Biochemist: The target is a cupin from an uncultured Caudovirales phage: MIYCDIENTDYLIRAFDDSIDPMELKWHRDDEDRLIVSLDETDWQIQLEDKLPQNLNTAVFISRGEWHRVIKGTGELRVKIIKSHGFDK

The starting minibinder is: NESFEEVVAKILAKIKESARKNRAKNEEEEETVILRINVGGEEREFRLPAMSAEEALEILKALIEALKEDPEKVIEALEEFAKEFEER

Computed backbone of the complex, before any changes:
């Protein structure tokens, strides 16, 4: 897997490979906060626990430990991930 | 379709242009950002000129595409750029 990010005191933005991991389509949780948004216009969605599916054309915040899944749309999904500062790892 | 070398040159040009714009606005001190690249678990860090979140996003969009094609050449170009940046 390839990723790159840019960070300073105000922001962190991370880009991943343009293929999404199939595990993202299953309910799962992560050990760090994430802000996710699609690079391109998309009909793919993300669903957080106990919430309705959300559009990925605007940024979606996912707290660490929060269950979520990506809901497959048409075409491929390319995403940017922005993480908050203060990672424990 | 653009050649790989043209893509890499555009990435570096965007970094330089962002640096010029931010320095023109911020006269008191040079801030920087940290670029990290992870390929197959190997992580590299580069100190780059300050840039806005919008500029960073634009650069990362292009960078991920270049890294998919030839990550070693991208890293070499960034190492050379980072050296020149520090020597200024």
């Amino acid at each position: 897997m390839i990723y790159c990010d840019i960070e300073n005191t105000d922001y962190l933005i991370r880009a991943f490979d343009d293929s999404i991991d199939p595990m993202e389509l299953k309910w799962h949780r992560d050990d760090e906060d994430r802000l996710i948004v699609s690079l391109d216009e998309t009909d793919w969605q993300i669903q957080l626990e106990d919430k309705l599916p959300q559009n990925l054309n605007t940024a979606v915040f996912i707290s660490r430990g929060e269950w979520h899944r990506v809901i497959k749309g048409t075409g491929e999904l390319r995403v940017k991930i922005i993480k908050s500062h203060g990672f424990d790892k | 379709n653009e050649s790989f070398e043209e893509v890499v040159a555009k990435i570096l040009a965007k970094i330089k242009e962002s640096a010029r714009k931010n320095r023109a606005k911020n006269e008191e001190e040079e801030e920087t950002v940290i670029l990290r690249i992870n390929v197959g678990g190997e992580e590299r860090e580069f100190r780059l000129p300050a840039m806005s979140a919008e500029e960073a996003l634009e650069i990362l969009k292009a960078l991920i595409e270049a890294l998919k094609e030839d990550p070693e050449k991208v890293i070499e170009a960034l190492e050379e750029f980072a050296k020149e940046f520090e020597e200024r």

Where do they meet?

Structural biologist: The binder's first strand pairs with the target strand around Tyr3, Asp5 and Glu7, while its second helix covers target Ile2, Cys4, Ile6, Tyr11 and Ile13. All structures and binding effects here are computed estimates, awaiting experimental confirmation.

Biochemist: Take the starting binder as the template. Its helix residue Ala56 touches target Ile6 and Ile13. Is A56W predicted to be enhancing, neutral or detrimental?

Structural biologist: Neutral. The tryptophan keeps only Ile6, so the extra bulk apparently finds no pocket to fill.

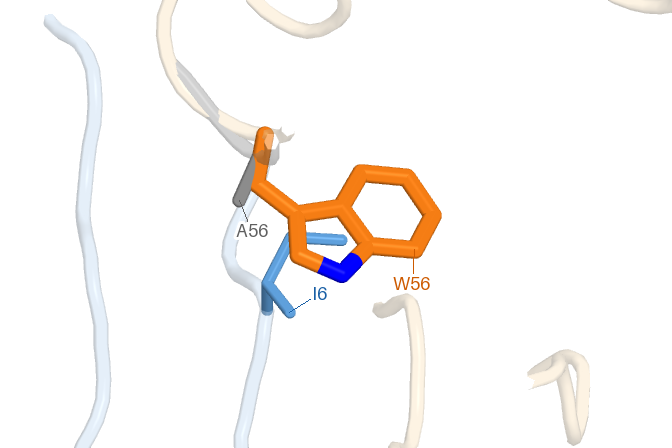
A56W beside target Ile6, with the old side chain gray, the new one orange and target residues blue. Dashes in these pictures mark polar contacts in a single prediction; a bond that most other predictions lack is treated as absent in the text.

Biochemist: Binder Glu65, on the same helix, has no lasting target contact. Does E65K favour binding in the prediction?

Structural biologist: It makes little difference. The lysine only grazes target Leu39, probably too peripheral to matter.

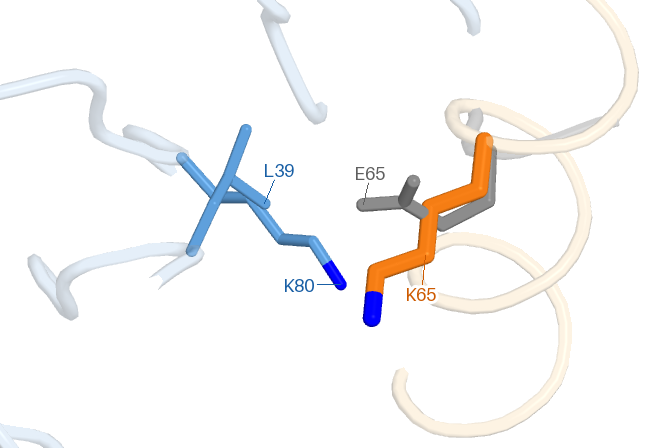
E65K with target Leu39 and Lys80.

Biochemist: Binder Ala53, early in that helix, rests on target Tyr11 and Ile13. Should A53E bind less or more avidly?

Structural biologist: More avidly, by prediction. Glutamate keeps both contacts and adds a salt bridge to target Lys80, the likely source of the gain. This becomes the template.

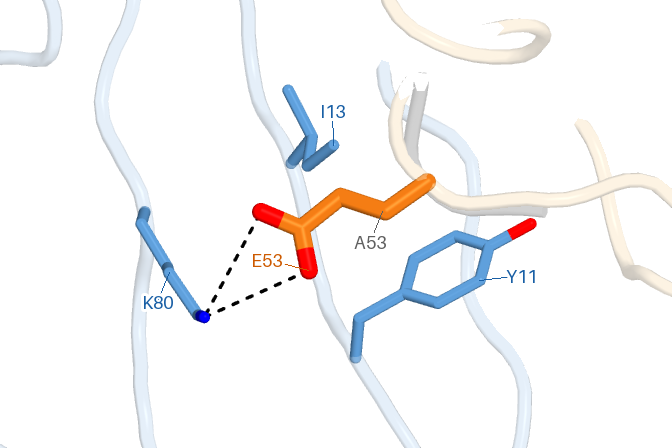
A53E with target Tyr11, Ile13 and Lys80.

Biochemist: Binder Leu60 lies mid-helix against target Cys4, Asp5, Ile6 and Ile13. Is L60E predicted to bind more strongly?

Structural biologist: No, it appears comparable. Glutamate reaches target Arg14 and Ala15 and hydrogen-bonds to the Asp5 backbone, perhaps offsetting the cost of sitting near Asp5's negative charge. Leucine stays.

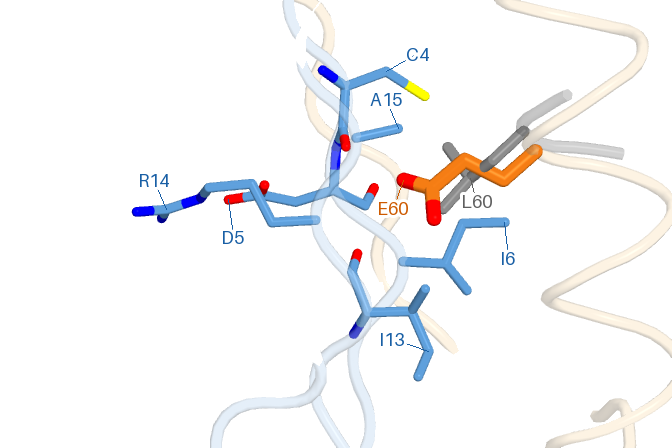
L60E with target Cys4, Asp5, Ile6, Ile13, Arg14 and Ala15.

Biochemist: Binder Asn38 pairs with target Tyr3, which Glu43 on the binder's second strand just brushes. How would you classify the predicted effect of N38M+E43W?

Structural biologist: Neutral. Methionine preserves the backbone pairing and tryptophan leans on Tyr3, but binder contacts with target Tyr11 are lost, possibly cancelling any benefit.

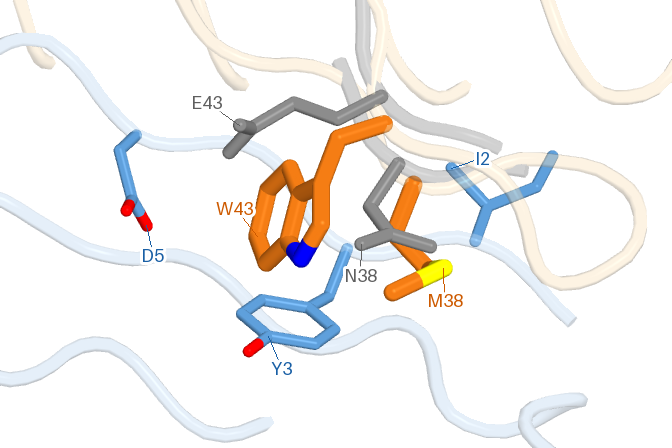
N38M+E43W with target Ile2, Tyr3 and Asp5.

Biochemist: Binder Arg36, on the pairing strand, forms salt bridges with target Asp5 and Glu7. Does the model favour or disfavour R36E?

Structural biologist: Neither, it seems. Glutamate now faces like charges, yet the backbone bond to Asp5 survives. That pairing may matter more than the salt bridges.

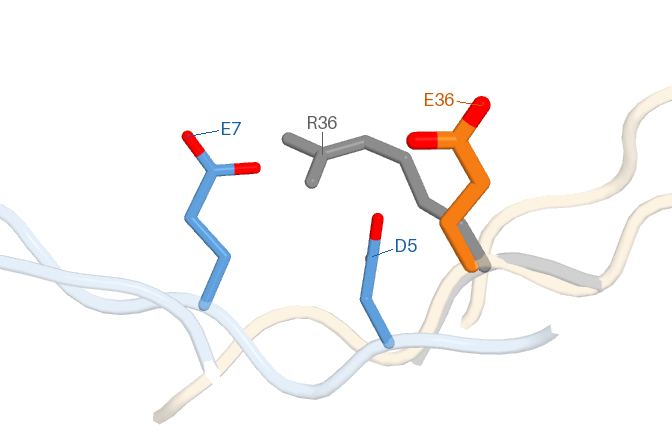
R36E with target Asp5 and Glu7.

Biochemist: The binder's strand residue Leu35 contacts target Ile6, and its helix residue Ile59 does so lightly. Is L35W+I59L expected to bind less or more avidly?

Structural biologist: Less avidly, so the template stands. Tryptophan still meets Ile6, Leu59 loses it, and binder contacts with target Tyr11 fall away. The large ring may crowd the interface, though either mutation could be responsible.

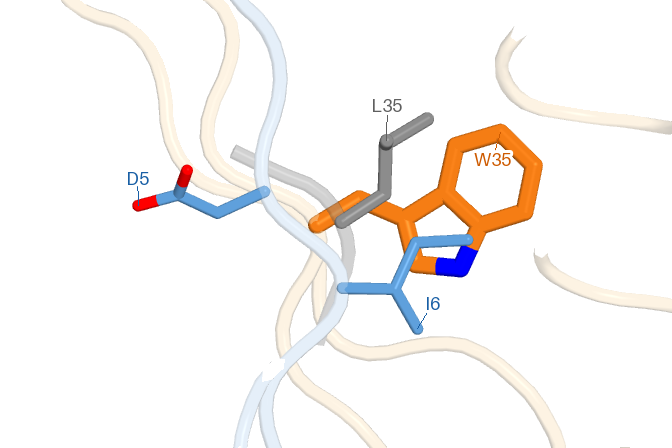
L35W with target Asp5 and Ile6.

Biochemist: Binder Asn38 sits against target Tyr3, and Lys68, late in the helix, pairs with target Asp17 and Asp18. Is N38H+K68R predicted to bind more strongly?

Structural biologist: Yes, and it becomes the template. Histidine adds a hydrogen bond to Tyr3, while arginine keeps the Asp17 salt bridge, gives up Asp18 and touches target Ile2. Either could supply the gain.

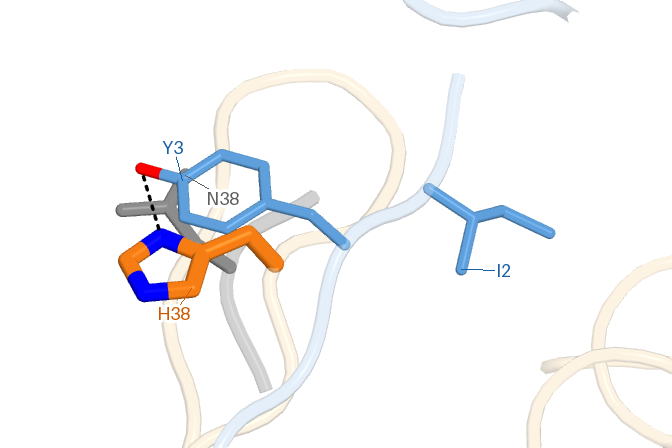
N38H with target Ile2 and Tyr3.

Biochemist: In the binder helix, Leu57 touches target Ile13, Leu39 and Arg78, while Ala62 touches no target residue. What is the computed effect of L57V+A62L?

Structural biologist: Enhancing, so both are carried forward. Valine only skims those residues, Leu62 makes no target contact, and binder Lys61 settles against Arg78 despite their like charges. The contacts don't readily explain the improvement.

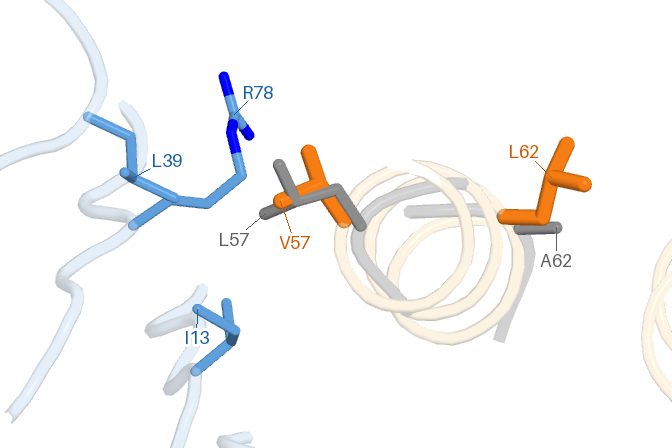
L57V+A62L with target Ile13, Leu39 and Arg78.

Biochemist: With binder Lys61 against target Arg78, and helix residue Leu67 on target Ile2, does K61R+L67R favour binding?

Structural biologist: The prediction disfavours it, and we keep the template. Arg61 hardly reaches Arg78, Arg67 shifts to target Met1, and binder Gly40 loses its backbone bond to Met1. A charge may suit this nonpolar patch poorly, but the two mutations aren't separated.

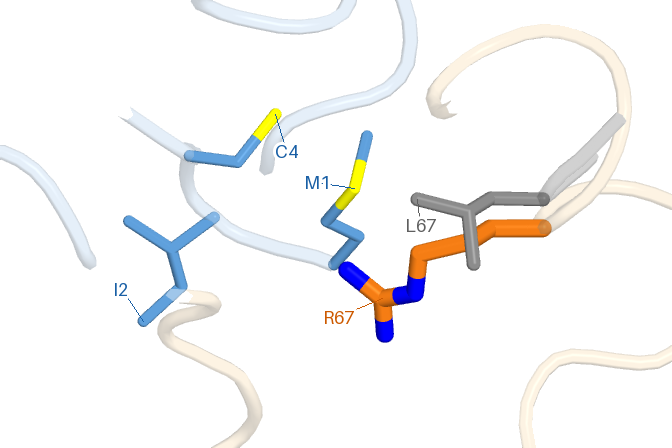
L67R with target Met1, Ile2 and Cys4.

Biochemist: Binder Asn1 and Glu2 make no steady target contact, loop residue Gly40 bonds to the target's Met1 backbone, and Leu67 touches its Ile2. Should N1S+E2M+G40A+L67Y bind less or more avidly?

Structural biologist: More avidly in the model, making it the template. Tyr67 and binder Ile37 rest on Met1, and binder His38 gains hydrogen bonds to the target's Ile2 backbone and Asp5. Ala40 gives up the Met1 bond, and Ser1 and Met2 stay clear. An uncharged ring may suit Met1 better than arginine does, though no single mutation can be credited.

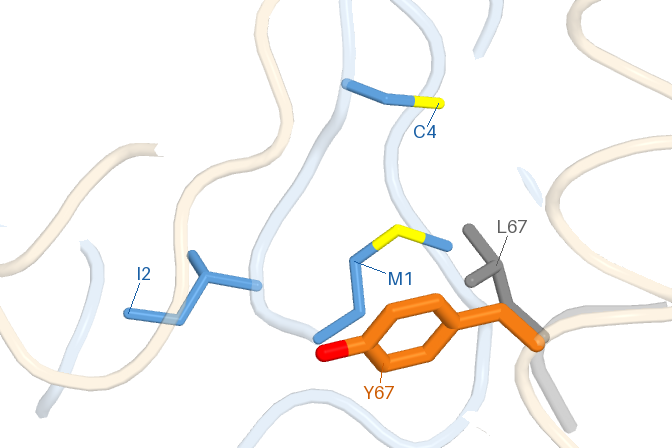
L67Y with target Met1, Ile2 and Cys4.

Biochemist: Binder Val33, early in the pairing strand, contacts target Ile6, Glu7 and Asn8. Is V33I predicted to bind more strongly?

Structural biologist: No, about equally. Isoleucine meets the same residues, so its extra carbon seems to add little.

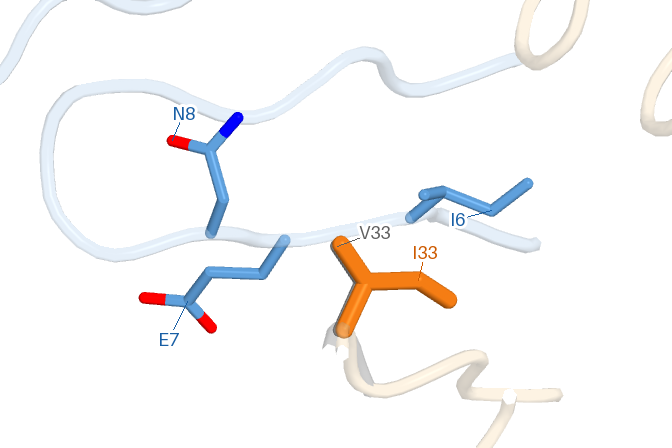
V33I with target Ile6, Glu7 and Asn8.

Biochemist: Binder Leu35 touches target Ile6, Arg36 pairs with target Asp5 and Glu7, Ala40 grazes target Ile2 and Glu24, and Lys61 is near target Arg78. How does the prediction classify L35Q+R36F+A40S+K61N?

Structural biologist: Severely detrimental, so none is kept. Gln35 takes over the backbone bond to Asp5, and Phe36 moves to target Met1 and Cys4. Ser40 loses contact, while Asn61 hydrogen-bonds to Arg78. The strand appears to slip out of register, perhaps because its pattern of polar and nonpolar side chains is reversed, though the blame can't be assigned to one mutation.

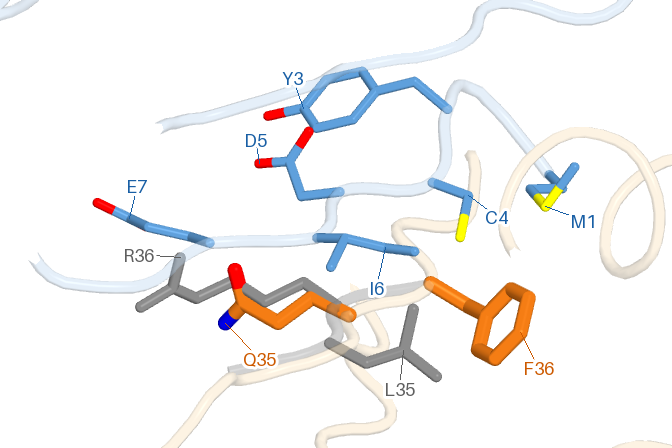
L35Q+R36F with target Met1, Tyr3, Cys4, Asp5, Ile6 and Glu7.

Biochemist: Binder loop residues Glu28 and Ala50 have no lasting target contact. Does the model favour E28G+A50P or disfavour it?

Structural biologist: Neither. The replacements also stay off the target, which probably explains the indifference.

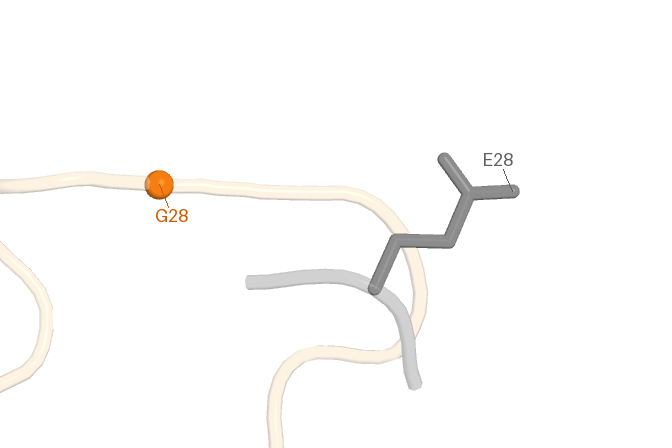
E28G, with no target residue close enough to draw.

Biochemist: Binder Leu35 sits on target Ile6, and helix residue Leu63 on target Cys4. Is L35V+L63P expected to bind less or more avidly?

Structural biologist: Far less avidly, and the template stands. Valine still reaches Ile6, but proline only brushes target Ile2 and Cys4. Lacking a backbone amide hydrogen, proline probably disrupts the helix, although the smaller valine may contribute.

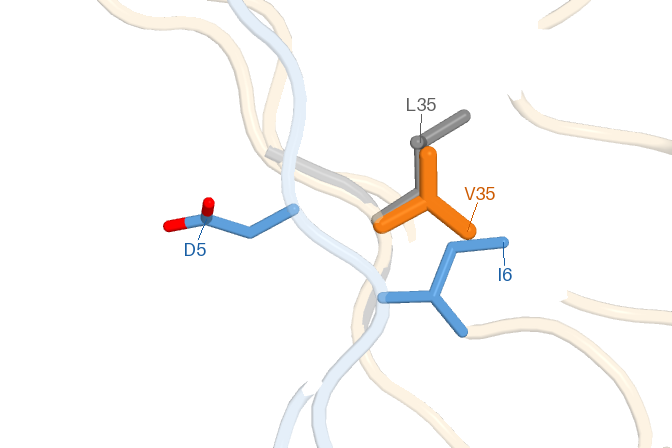
L35V with target Asp5 and Ile6.

Biochemist: Binder Ile37, on the pairing strand, touches target Met1. Is I37F predicted to bind more strongly?

Structural biologist: No, it appears comparable. The ring adds target Cys4 while binder Leu63 loses it, which looks like an even trade.

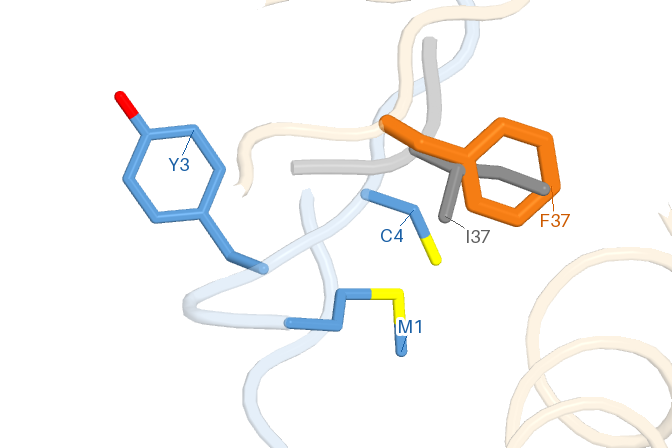
I37F with target Met1, Tyr3 and Cys4.

Biochemist: Binder Leu35 still rests on target Ile6. What is the predicted effect of L35F?

Structural biologist: Detrimental. Phenylalanine touches both Ile6 and target Cys4, and binder Leu63 loses Cys4. That trade is harmless at position 37, so it can't be the whole reason. Every mutant replacing Leu35 fares worse, suggesting that leucine's size and shape fit here, though only this one isolates the position.

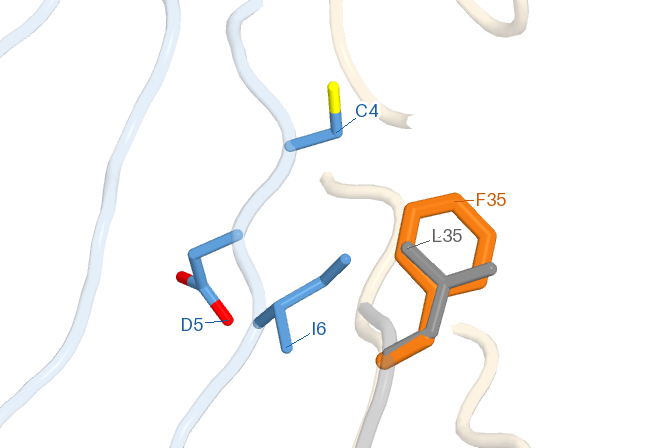
L35F with target Cys4, Asp5 and Ile6.

Biochemist: Which design is best overall?

Structural biologist: The current template, N1S+E2M+N38H+G40A+A53E+L57V+A62L+L67Y+K68R. It is predicted to bind far better than the start, with a confidently modelled interface. Its sequence is: SMSFEEVVAKILAKIKESARKNRAKNEEEEETVILRIHVAGEEREFRLPAMSEEEAVEILKLLIEAYREDPEKVIEALEEFAKEFEER

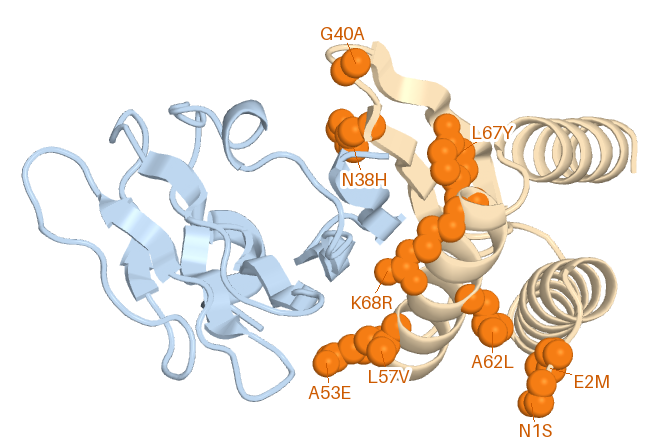
The final complex, with the target pale blue, the binder pale orange and side chains that differ from the start as orange spheres.

Biochemist: So what does this target want from a binder?

Structural biologist: The predictions favour a strand held in register, with the backbones of binder residues 34, 36 and 38 paired along target Ile2 to Glu7. Beside it, binder Leu35, Ala56, Ile59, Leu60, Leu63 and Ile64 form a nonpolar surface over target Cys4, Ile6, Ile13 and Ala15. The clearest single gain is glutamate at binder position 53, facing target Lys80. Binder His38 on target Tyr3, Tyr67 on Met1, Arg68 near Asp17 and the smaller Val57 by Arg78 are favoured too, but only as parts of combined changes.

The predictions argue against replacing Leu35, as phenylalanine shows most directly, and probably against proline in the helix, arginine at 67 or reversing the strand's polar pattern. Extra bulk at binder positions 33, 37 or 56 brings no predicted gain, while positions 36, 60 and 65 tolerate a change of charge without benefiting from it.